# Substitutions in an antibody Fv against a bacterial periplasmic heavy metal sensor

Target, periplasmic heavy metal sensor: MKTKTLILCGALLLAAAVWGQQPHPENDPVGENLFPPELIMQNQKTIGLDEAQKSYIRTEITKTQGRFSDLQWQLQDAMESLGGLLKQDSADEQQVLAQLDKVLNLEREIKRTQLTLMVRIKNKLSGQQQARLRELRSHGGRN

Starting Fv, numbered sequentially along each chain: VH: EVQLVQSGAEVKKPGASVKVSCKASGYTFKYDNIYWVRQAPGQGLEWIGEIIRGLGITNFNEKFKSRATLTVDTSTSTAYLELSSLRSEDTAVYYCARKLPFGYWGQGTLVTVSS VL: DIQMTQSPSSLSASVGDRVTITCKASQNINSRLAWFQQKPGKAPKGLIRSASTLMSGVPSRFSGSGSGTDFTLTISSLQPEDFATYYCQQYEDSPWTFGQGTKVEIK

Computed backbone of the complex, before any changes:
Amino acid sequence: MKTKTLILCGALLLAAAVWGQQPHPENDPVGENLFPPELIMQNQKTIGLDEAQKSYIRTEITKTQGRFSDLQWQLQDAMESLGGLLKQDSADEQQVLAQLDKVLNLEREIKRTQLTLMVRIKNKLSGQQQARLRELRSHGGRN
Amino acid sequence: EVQLVQSGAEVKKPGASVKVSCKASGYTFKYDNIYWVRQAPGQGLEWIGEIIRGLGITNFNEKFKSRATLTVDTSTSTAYLELSSLRSEDTAVYYCARKLPFGYWGQGTLVTVSS
Amino acid sequence: DIQMTQSPSSLSASVGDRVTITCKASQNINSRLAWFQQKPGKAPKGLIRSASTLMSGVPSRFSGSGSGTDFTLTISSLQPEDFATYYCQQYEDSPWTFGQGTKVEIK
């Protein structure tokens, strides 16, 4: 099974800062104000998610599924093509980098699609609901 | 190789329930959903519902919403379809599938409902 | 719900024939249309996604075209292993609906 060895992490060249200073979760202004749908749905009773909000979330996820699935299939194809270029004993650097650019563009589109969904859902939550979600995330991450 | 292996054939009486399992192996795709589709003898394909992995929510064809339950046991990578209040028209082969449009299919589970 | 209508319901053809199957959507589905092949007693097999993109391992004699509401699957030169039932499916919006199928039989 060769698709298992193709890890879909688009930032393989990102180095973690392992000396001296470590990133703190509380200093992530994007992450602390963005609520994945699973966090919301796992805590729906705690935050008081009503039926209209549940219906909206379900509809937005459903409307996104087709485009998201197309991007995921395209990414799989692009990764297979990159693997094919690297399978050759003599790999053409320019072809490899051009194919990597296609992979990175697809990963960018996937992130944009995910963020769009999360922002639409966020904007349907009250300030109180969002505050409760931040508290729930802090307990999972700190305590 | 991705495989979806389903539980064996079932014979049920009207009014009973059935629970079909679908064990997944050989894949690690982050956004794969598990979909359920059925096919009555000599008929076409009909989507029943889905469980959206990573989000923990389910979505159903309205026709089945009141009678179908979808669950996942993540420790065994097994999805389940439970269909209650069975009728003779529920006789069908039940398939699980993953990825949209359905790129990977289980082998199917025949459920026969007869008195 | 988006209804999918296939034509014809069945057809008879000989090895080597060009076969064309159509699928109409009741509303715009952009290019989110897939084609599947099913042989008796077997699960369906994906052929085409995104209206025209061949899925991995599918022979090049299969092709798809169309966008919006009108879509076509073409088999350019029918082979013995192509006698099967073919389904279209839209994946633009839930519920994920299928066409009723087109049975391709030996003449």
């Amino acid at each position: 099974m060769k698709t298992k060895t193709l890890i879909l992490c688009g930032a393989l060249l990102l180095a973690a800062a392992v000396w001296g200073q470590q990133p703190h979760p509380e200093n992530d202004p994007v992450g602390e104000n963005l609520f994945p749908p699973e966090l919301i749905m796992q805590n729906q009773k705690t935050i008081g998610l009503d039926e209209a909000q549940k219906s909206y979330i379900r509809t937005e996820i459903t409307k996104t599924q087709g485009r998201f699935s197309d991007l995921q299939w395209q990414l799989q194809d692009a990764m297979e093509s990159l693997g094919g270029l690297l399978k050759q004993d003599s790999a053409d650097e320019q072809q490899v980098l051009a194919q990597l650019d296609k992979v990175l563009n697809l990963e960018r589109e996937i992130k944009r699609t995910q963020l769009t969904l999360m922002v639409r859902i966020k904007n349907k939550l009250s300030g109180q609901q969002q505050a409760r979600l931040r508290e729930l995330r802090s307990h999972g991450g700190r305590n | 190789e991705v495989q979806l292996v389903q539980s064996g054939a079932e014979v049920k009486k009207p009014g009973a329930s059935v629970k079909v399992s679908c064990k997944a192996s050989g894949y690690t795709f982050k956004y794969d959903n598990i979909y359920w589709v059925r096919q009555a003898p000599g008929q076409g394909l009909e989507w029943i519902g889905e469980i959206i992995r990573g989000l923990g929510i389910t979505n159903f064809n309205e026709k089945f919403k009141s009678r179908a339950t979808l669950t996942v046991d993540t420790s065994t990578s097994t999805a389940y379809l439970e269909l209650s209040s069975l009728r003779s028209e529920d006789t069908a082969v039940y398939y699980c599938a993953r990825k949209l449009p359905f790129g990977y299919w289980g082998q199917g589970t025949l459920v026969t409902v007869s008195s | 719900d988006i209804q999918m209508t296939q034509s014809p319901s069945s057809l008879s053809a000989s090895v080597g024939d060009r076969v064309t199957i159509t699928c109409k959507a009741s509303q715009n589905i952009n290019s989110r249309l897939a084609w599947f092949q099913q042989k008796p007693g077997k699960a369906p097999k994906g052929l085409i996604r995104s209206a025209s993109t061949l899925m991995s391992g599918v022979p090049s004699r299969f092709s798809g075209s169309g966008s919006g509401t009108d879509f076509t699957l073409t088999i350019s030169s029918l082979q013995p292993e192509d006698f099967a039932t073919y389904y279209c499916q839209q994946y633009e919006d839930s519920p994920w609906t299928f066409g009723q199928g087109t049975k391709v039989e030996i003449k």

All structures and binding effects described here are computed, not measured.

## The heavy-chain loops

The first variant combines heavy N33W, G54A and K99I. Heavy N33 hydrogen-bonds to target Q65, heavy G54 grazes target E38, and heavy K99 lies against target W73 while hydrogen-bonding to target Q76. Carrying these substitutions, the binder is predicted to interact much more weakly than the parent sequence, and they are dropped. No reliable pose emerges, and the loss cannot be assigned to any one change.

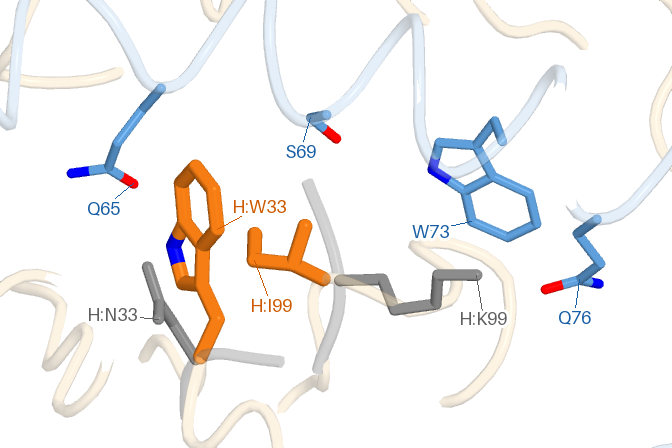
Heavy N33W and K99I overlaid on the parent pose near target Q65, S69, W73 and Q76, with old side chains gray, new ones orange and target residues blue. Each close-up shows one of several predicted models, with close polar atoms joined by dashes; a bond that most other predictions lack is treated as absent in the text.

Heavy G103A adds a methyl group in CDR-H3, where the glycine only brushes target W73. The binder bearing it outperforms the parent in the prediction and becomes the new parent sequence. The alanine packs against the W73 ring, and this added nonpolar contact probably outweighs the loss of a hydrogen bond between heavy N59 and target T62.

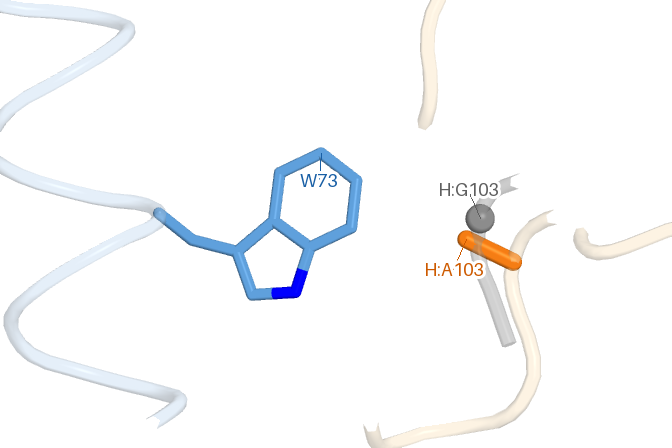
Heavy G103A beside target W73.

Heavy Y31F, Y35F and K99I are introduced together. Heavy Y31 has no persistent target contact, heavy Y35 hydrogen-bonds to target Q65, and heavy K99 rests on target W73. The combination seems to enhance predicted affinity, and all three substitutions are carried forward.

Heavy F31 now packs against target I61 and F68, heavy I99 keeps the W73 contact, and heavy F35 makes no lasting contact. Heavy N59 regains its bond to target T62, while heavy E50 and T58 lose theirs to target Q65 and R58, respectively. Better burial of nonpolar surface may explain the gain, though the individual contributions are unresolved.

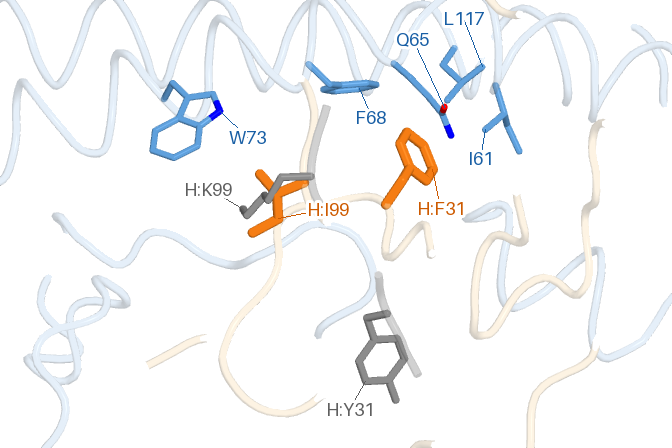
Heavy Y31F and K99I near target I61, Q65, F68, W73 and L117, with the parent overlaid on the new pose.

Heavy N33W is next tested alone, replacing the CDR-H1 amide that hydrogen-bonds to target Q65. In the model it likely disfavors complex formation, by a large margin, and it is not kept. The tryptophan packs against target I61 and Q65, but the hydrogen bond disappears and the pose shifts. The site appears to suit a small polar partner for Q65 better than a bulky ring, which may also account for the first variant's result.

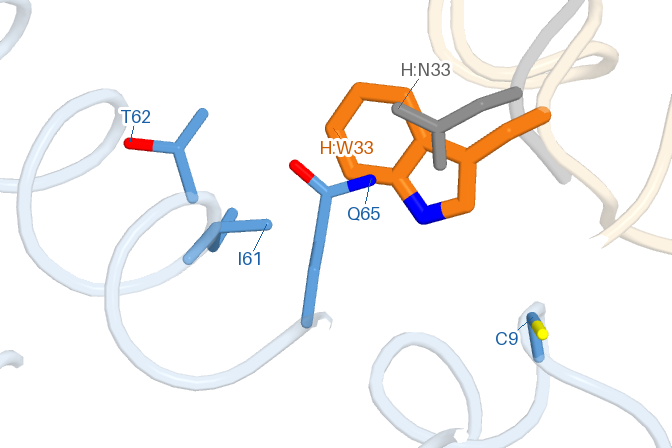
Heavy N33W among target C9, I61, T62 and Q65.

Heavy P101Q replaces a CDR-H3 proline that only skims target S69 and W73. With this substitution, the computed interaction is far weaker than the parent's, so the proline stays. The variant has no dependable pose. Such light contacts do not explain the loss, but proline restricts the backbone and may hold neighboring heavy L100 in position.

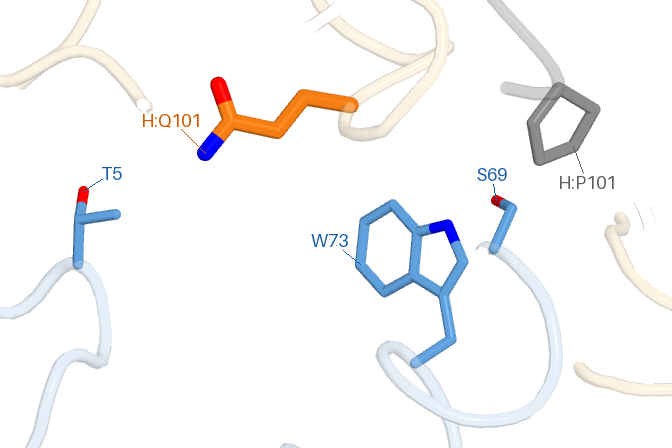
Heavy P101Q overlaid on the parent pose near target T5, S69 and W73.

Heavy E50S shortens and neutralizes a CDR-H2 side chain that makes only marginal contact with target Q65. The binder bearing it is predicted to underperform the parent severely and is set aside. The serine has no stable contact with the target. The contacts leave the size of this effect unexplained, although the glutamate may help organize the surrounding loops.

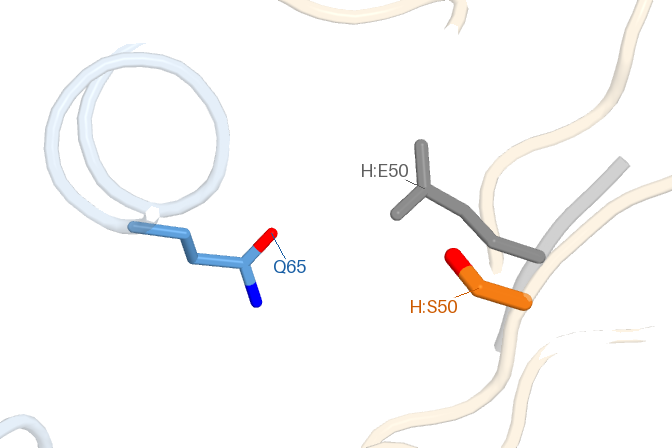
Heavy E50S near target Q65.

## Light-chain contacts and the CDR-H1 region

Light R32W replaces a CDR-L1 arginine that forms a salt bridge with target D70, hydrogen-bonds to the backbone of target G66 and packs along target G66, R67 and D70. It also lies close to the like charge of R67. The substitution seems to diminish modelled affinity sharply and is discarded. No credible pose is found. Pairing with D70 probably matters more than any repulsion from R67, and a rigid, neutral indole cannot supply it.

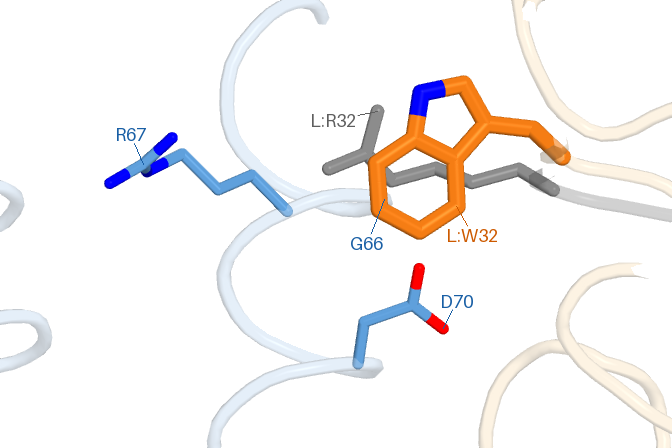
Light R32W overlaid on the parent pose near target G66, R67 and D70.

Heavy F29W, heavy L55E and light Y91H form the next variant. Heavy F29 lies against target S69, Q72 and W73, heavy L55 against target P37 and E38, and light Y91 packs against and hydrogen-bonds to target D70. According to the model, the set likely disfavors complex formation strongly, and the parent is retained. The pose is too uncertain to give new contacts. A carboxylate beside target E38 could be repelled, and histidine may not reach target D70, but neither effect is isolated.

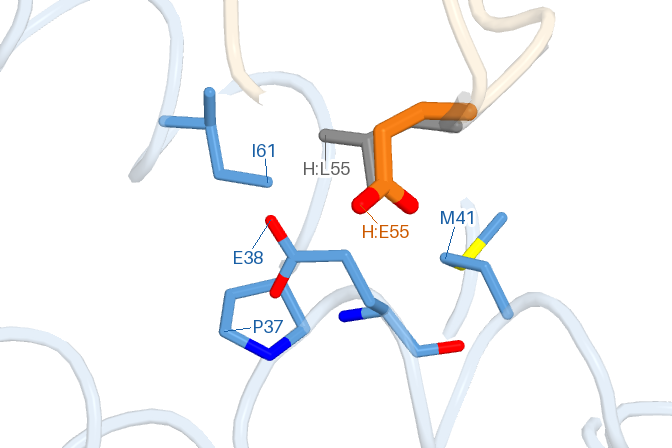
Heavy L55E overlaid on the parent pose near target P37, E38, M41 and I61.

Heavy F29Y is combined with light S94Q and W96T in CDR-L3. In the parent, heavy F29 contacts target S69, Q72 and W73, light S94 grazes target T62, and light W96 packs against target Q65. Carrying these changes, the binder is expected to form a far weaker interaction, and none is adopted.

Heavy Y29 moves to target L8 and C9, hydrogen-bonding to the L8 backbone. Light Q94 contacts target T62 and hydrogen-bonds to target Q65, while light T96 loses steady contact. The new polar bonds apparently do not repay the aromatic packing given up across the two chains.

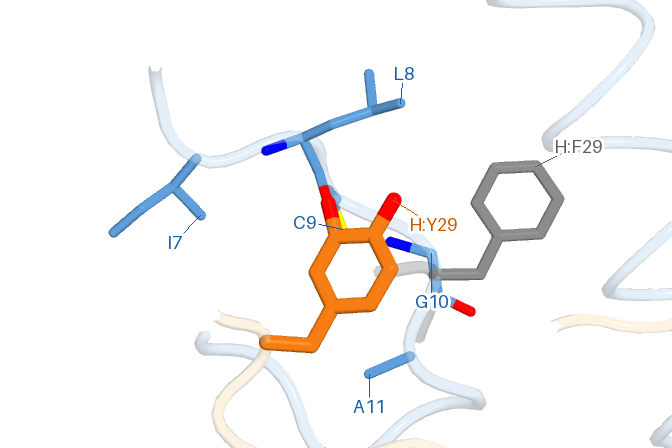
Heavy F29Y near target I7, L8, C9, G10 and A11, with the parent overlaid on the new pose.

Heavy F29S, K30E and F31Y alter consecutive CDR-H1 residues. Heavy F29 rests on target S69, Q72 and W73, and heavy F31 on target I61 and F68. Heavy K30 forms a salt bridge with target E38 and a backbone hydrogen bond to target Q72. The binder bearing these substitutions falls far below the parent in the prediction and is not pursued.

Heavy S29 only brushes target G10 and A11, heavy E30 has no persistent contact, and heavy Y31 shifts to target L14. Removing a ring, reversing a charge and restoring a hydroxyl together seem to pull the loop away from its helical partners.

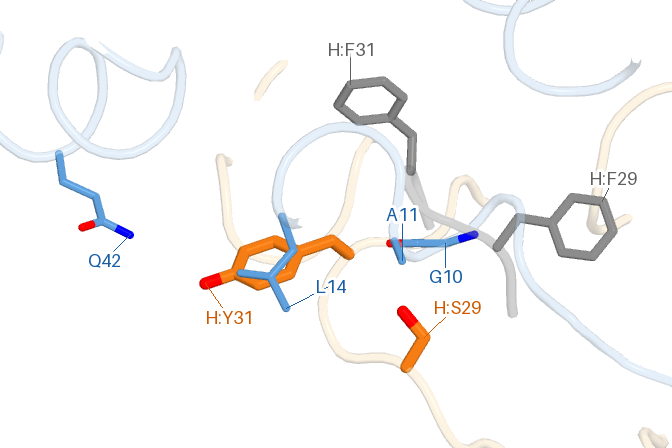
Heavy F31Y and F29S near target G10, A11, L14 and Q42, with the parent overlaid on the new pose.

## CDR-H3 and the surrounding loops

Heavy L100A trims a CDR-H3 leucine that packs against target Q65 and hydrogen-bonds through its backbone to target S69 and W73. The change seems to reduce computed affinity greatly, and the leucine is kept. No reliable pose remains. Alanine has the same backbone groups, so the leucine side chain probably seats the loop where those bonds can form.

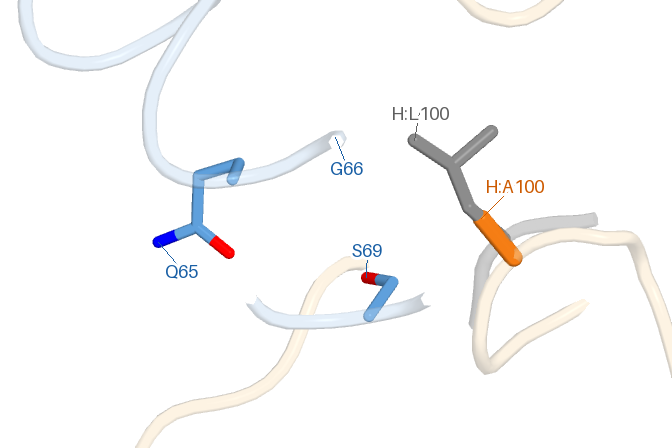
Heavy L100A near target Q65, G66 and S69.

Heavy Y27F, F29Y and F31W exchange one aromatic residue for another along CDR-H1. Heavy Y27 grazes target I7, heavy F29 contacts target S69, Q72 and W73, and heavy F31 contacts target I61 and F68. As modelled, the set likely disfavors complex formation, and the parent stands.

Heavy F27 makes no lasting contact and heavy Y29 again turns to target L8. Heavy W31 packs against target P37 and E38, with a hydrogen bond to E38. The larger, more polar rings at 29 and 31 may fit the phenylalanine sites poorly, though their effects cannot be separated.

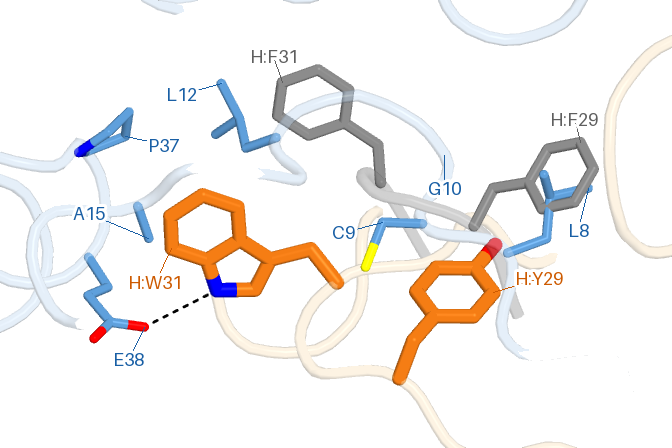
Heavy F31W and F29Y near target L8, C9, P37 and E38, with the parent overlaid on the new pose.

Light D93T removes a CDR-L3 charge that lightly contacts target T62 and K63. Carrying it, the binder is predicted to interact more weakly than the parent, so the aspartate stays. The threonine has no steady contact, and heavy N59 loses its hydrogen bond to target T62, although heavy E50 gains one to target Q65. A loose attraction between the aspartate and target K63 may have been useful.

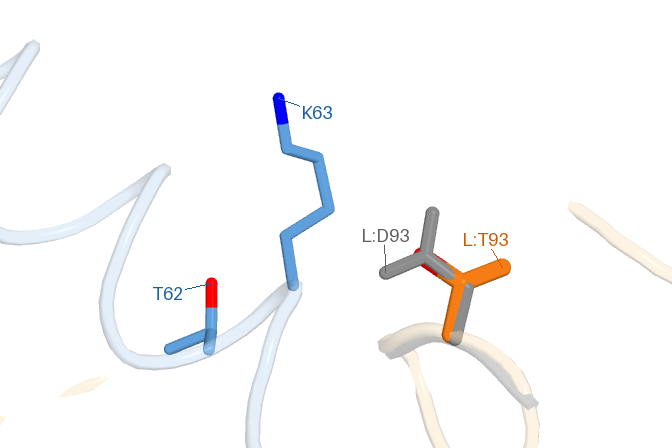
Light D93T near target T62 and K63.

Heavy G54A is tested alone, at a CDR-H2 glycine that now skims target Q42. The binder bearing it underperforms the parent in the model and is dropped. The alanine only grazes target E38 and Q42, and the pose shifts. Hydrogen bonds from heavy N59 to target T62 and from light R32 to target G66 are lost, while heavy E50 gains one to target Q65. Glycine may permit a loop shape that alanine strains.

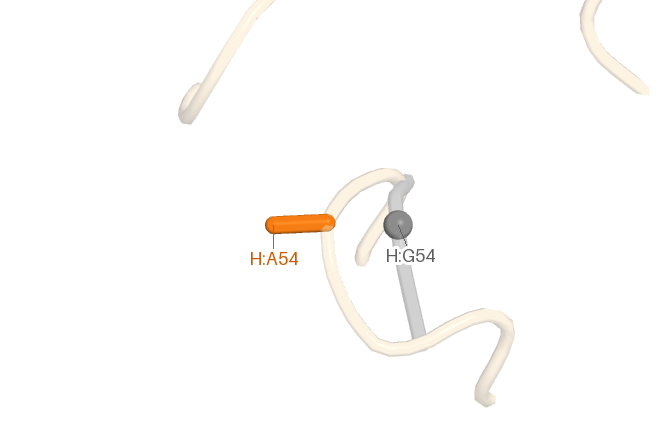
Heavy G54A, with no target residue close enough to be drawn.

Heavy Y27V places a small branched side chain in CDR-H1, where the tyrosine only brushes target I7. It seems to enhance predicted affinity and is carried forward. The valine packs against target L8, heavy V2 and F29 gain contact with target L6, and heavy K30 reaches target F68. Light R32 loses its bond to the target G66 backbone. The smaller residue may let the target's N-terminal loop settle against the heavy chain.

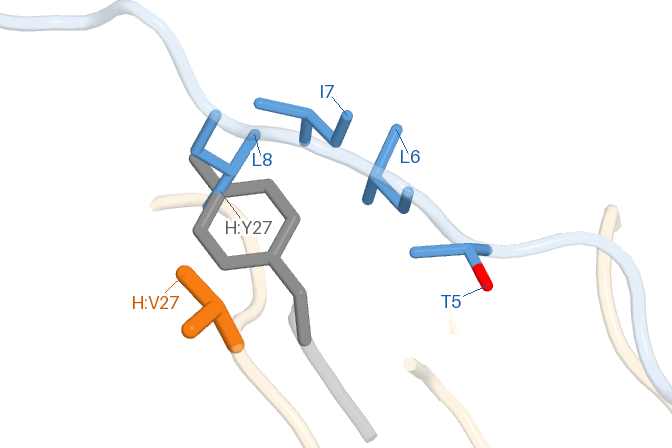
Heavy Y27V beside target T5, L6, I7 and L8.

## The resulting interface

The best design overall carries heavy Y27V, Y31F, Y35F, K99I and G103A, with the light chain unchanged. Its interface is modelled with confidence, and it is predicted to bind far better than the starting Fv.

Final Fv: VH: EVQLVQSGAEVKKPGASVKVSCKASGVTFKFDNIFWVRQAPGQGLEWIGEIIRGLGITNFNEKFKSRATLTVDTSTSTAYLELSSLRSEDTAVYYCARILPFAYWGQGTLVTVSS VL: DIQMTQSPSSLSASVGDRVTITCKASQNINSRLAWFQQKPGKAPKGLIRSASTLMSGVPSRFSGSGSGTDFTLTISSLQPEDFATYYCQQYEDSPWTFGQGTKVEIK

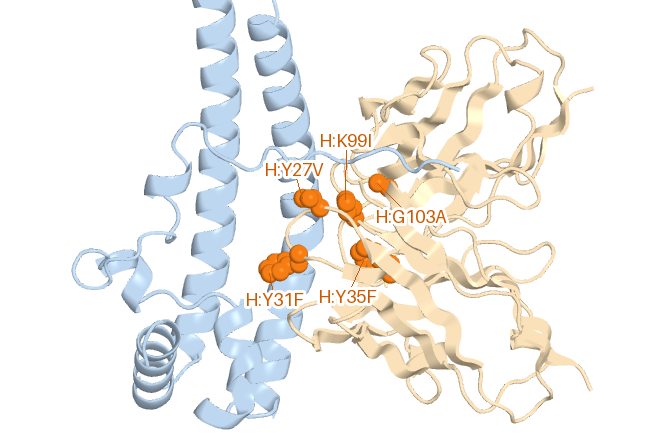
The final complex, with the target pale blue, the binder pale orange and side chains that differ from the start as orange spheres.

The predictions favor nonpolar cover for target W73, supplied by heavy F29, I99 and A103, with leucine at heavy 100 seating CDR-H3. Heavy F31 meets target I61 and L117, and heavy L55 and I57 cover target M41. A compact hydrophobic residue at heavy 27 suits target L8. Support for the choices at heavy 29, 31, 55 and 99 comes only from combined substitutions, and heavy 57 is untested.

Among polar contacts, the predictions favor a small hydrogen-bonding side chain at heavy 33 for target Q65 and arginine at light 32 for target D70. The modelled interface also pairs light Y91 with target D70, light R49 with target D77 and heavy N59 with target T62, while light W96 packs against target T62 and Q65.

The predictions argue against tryptophan at heavy 33 or light 32 and against shortening heavy L100. They also favor keeping heavy E50, G54 and P101 and light D93, since sparse contact with this target does not make a position free to change.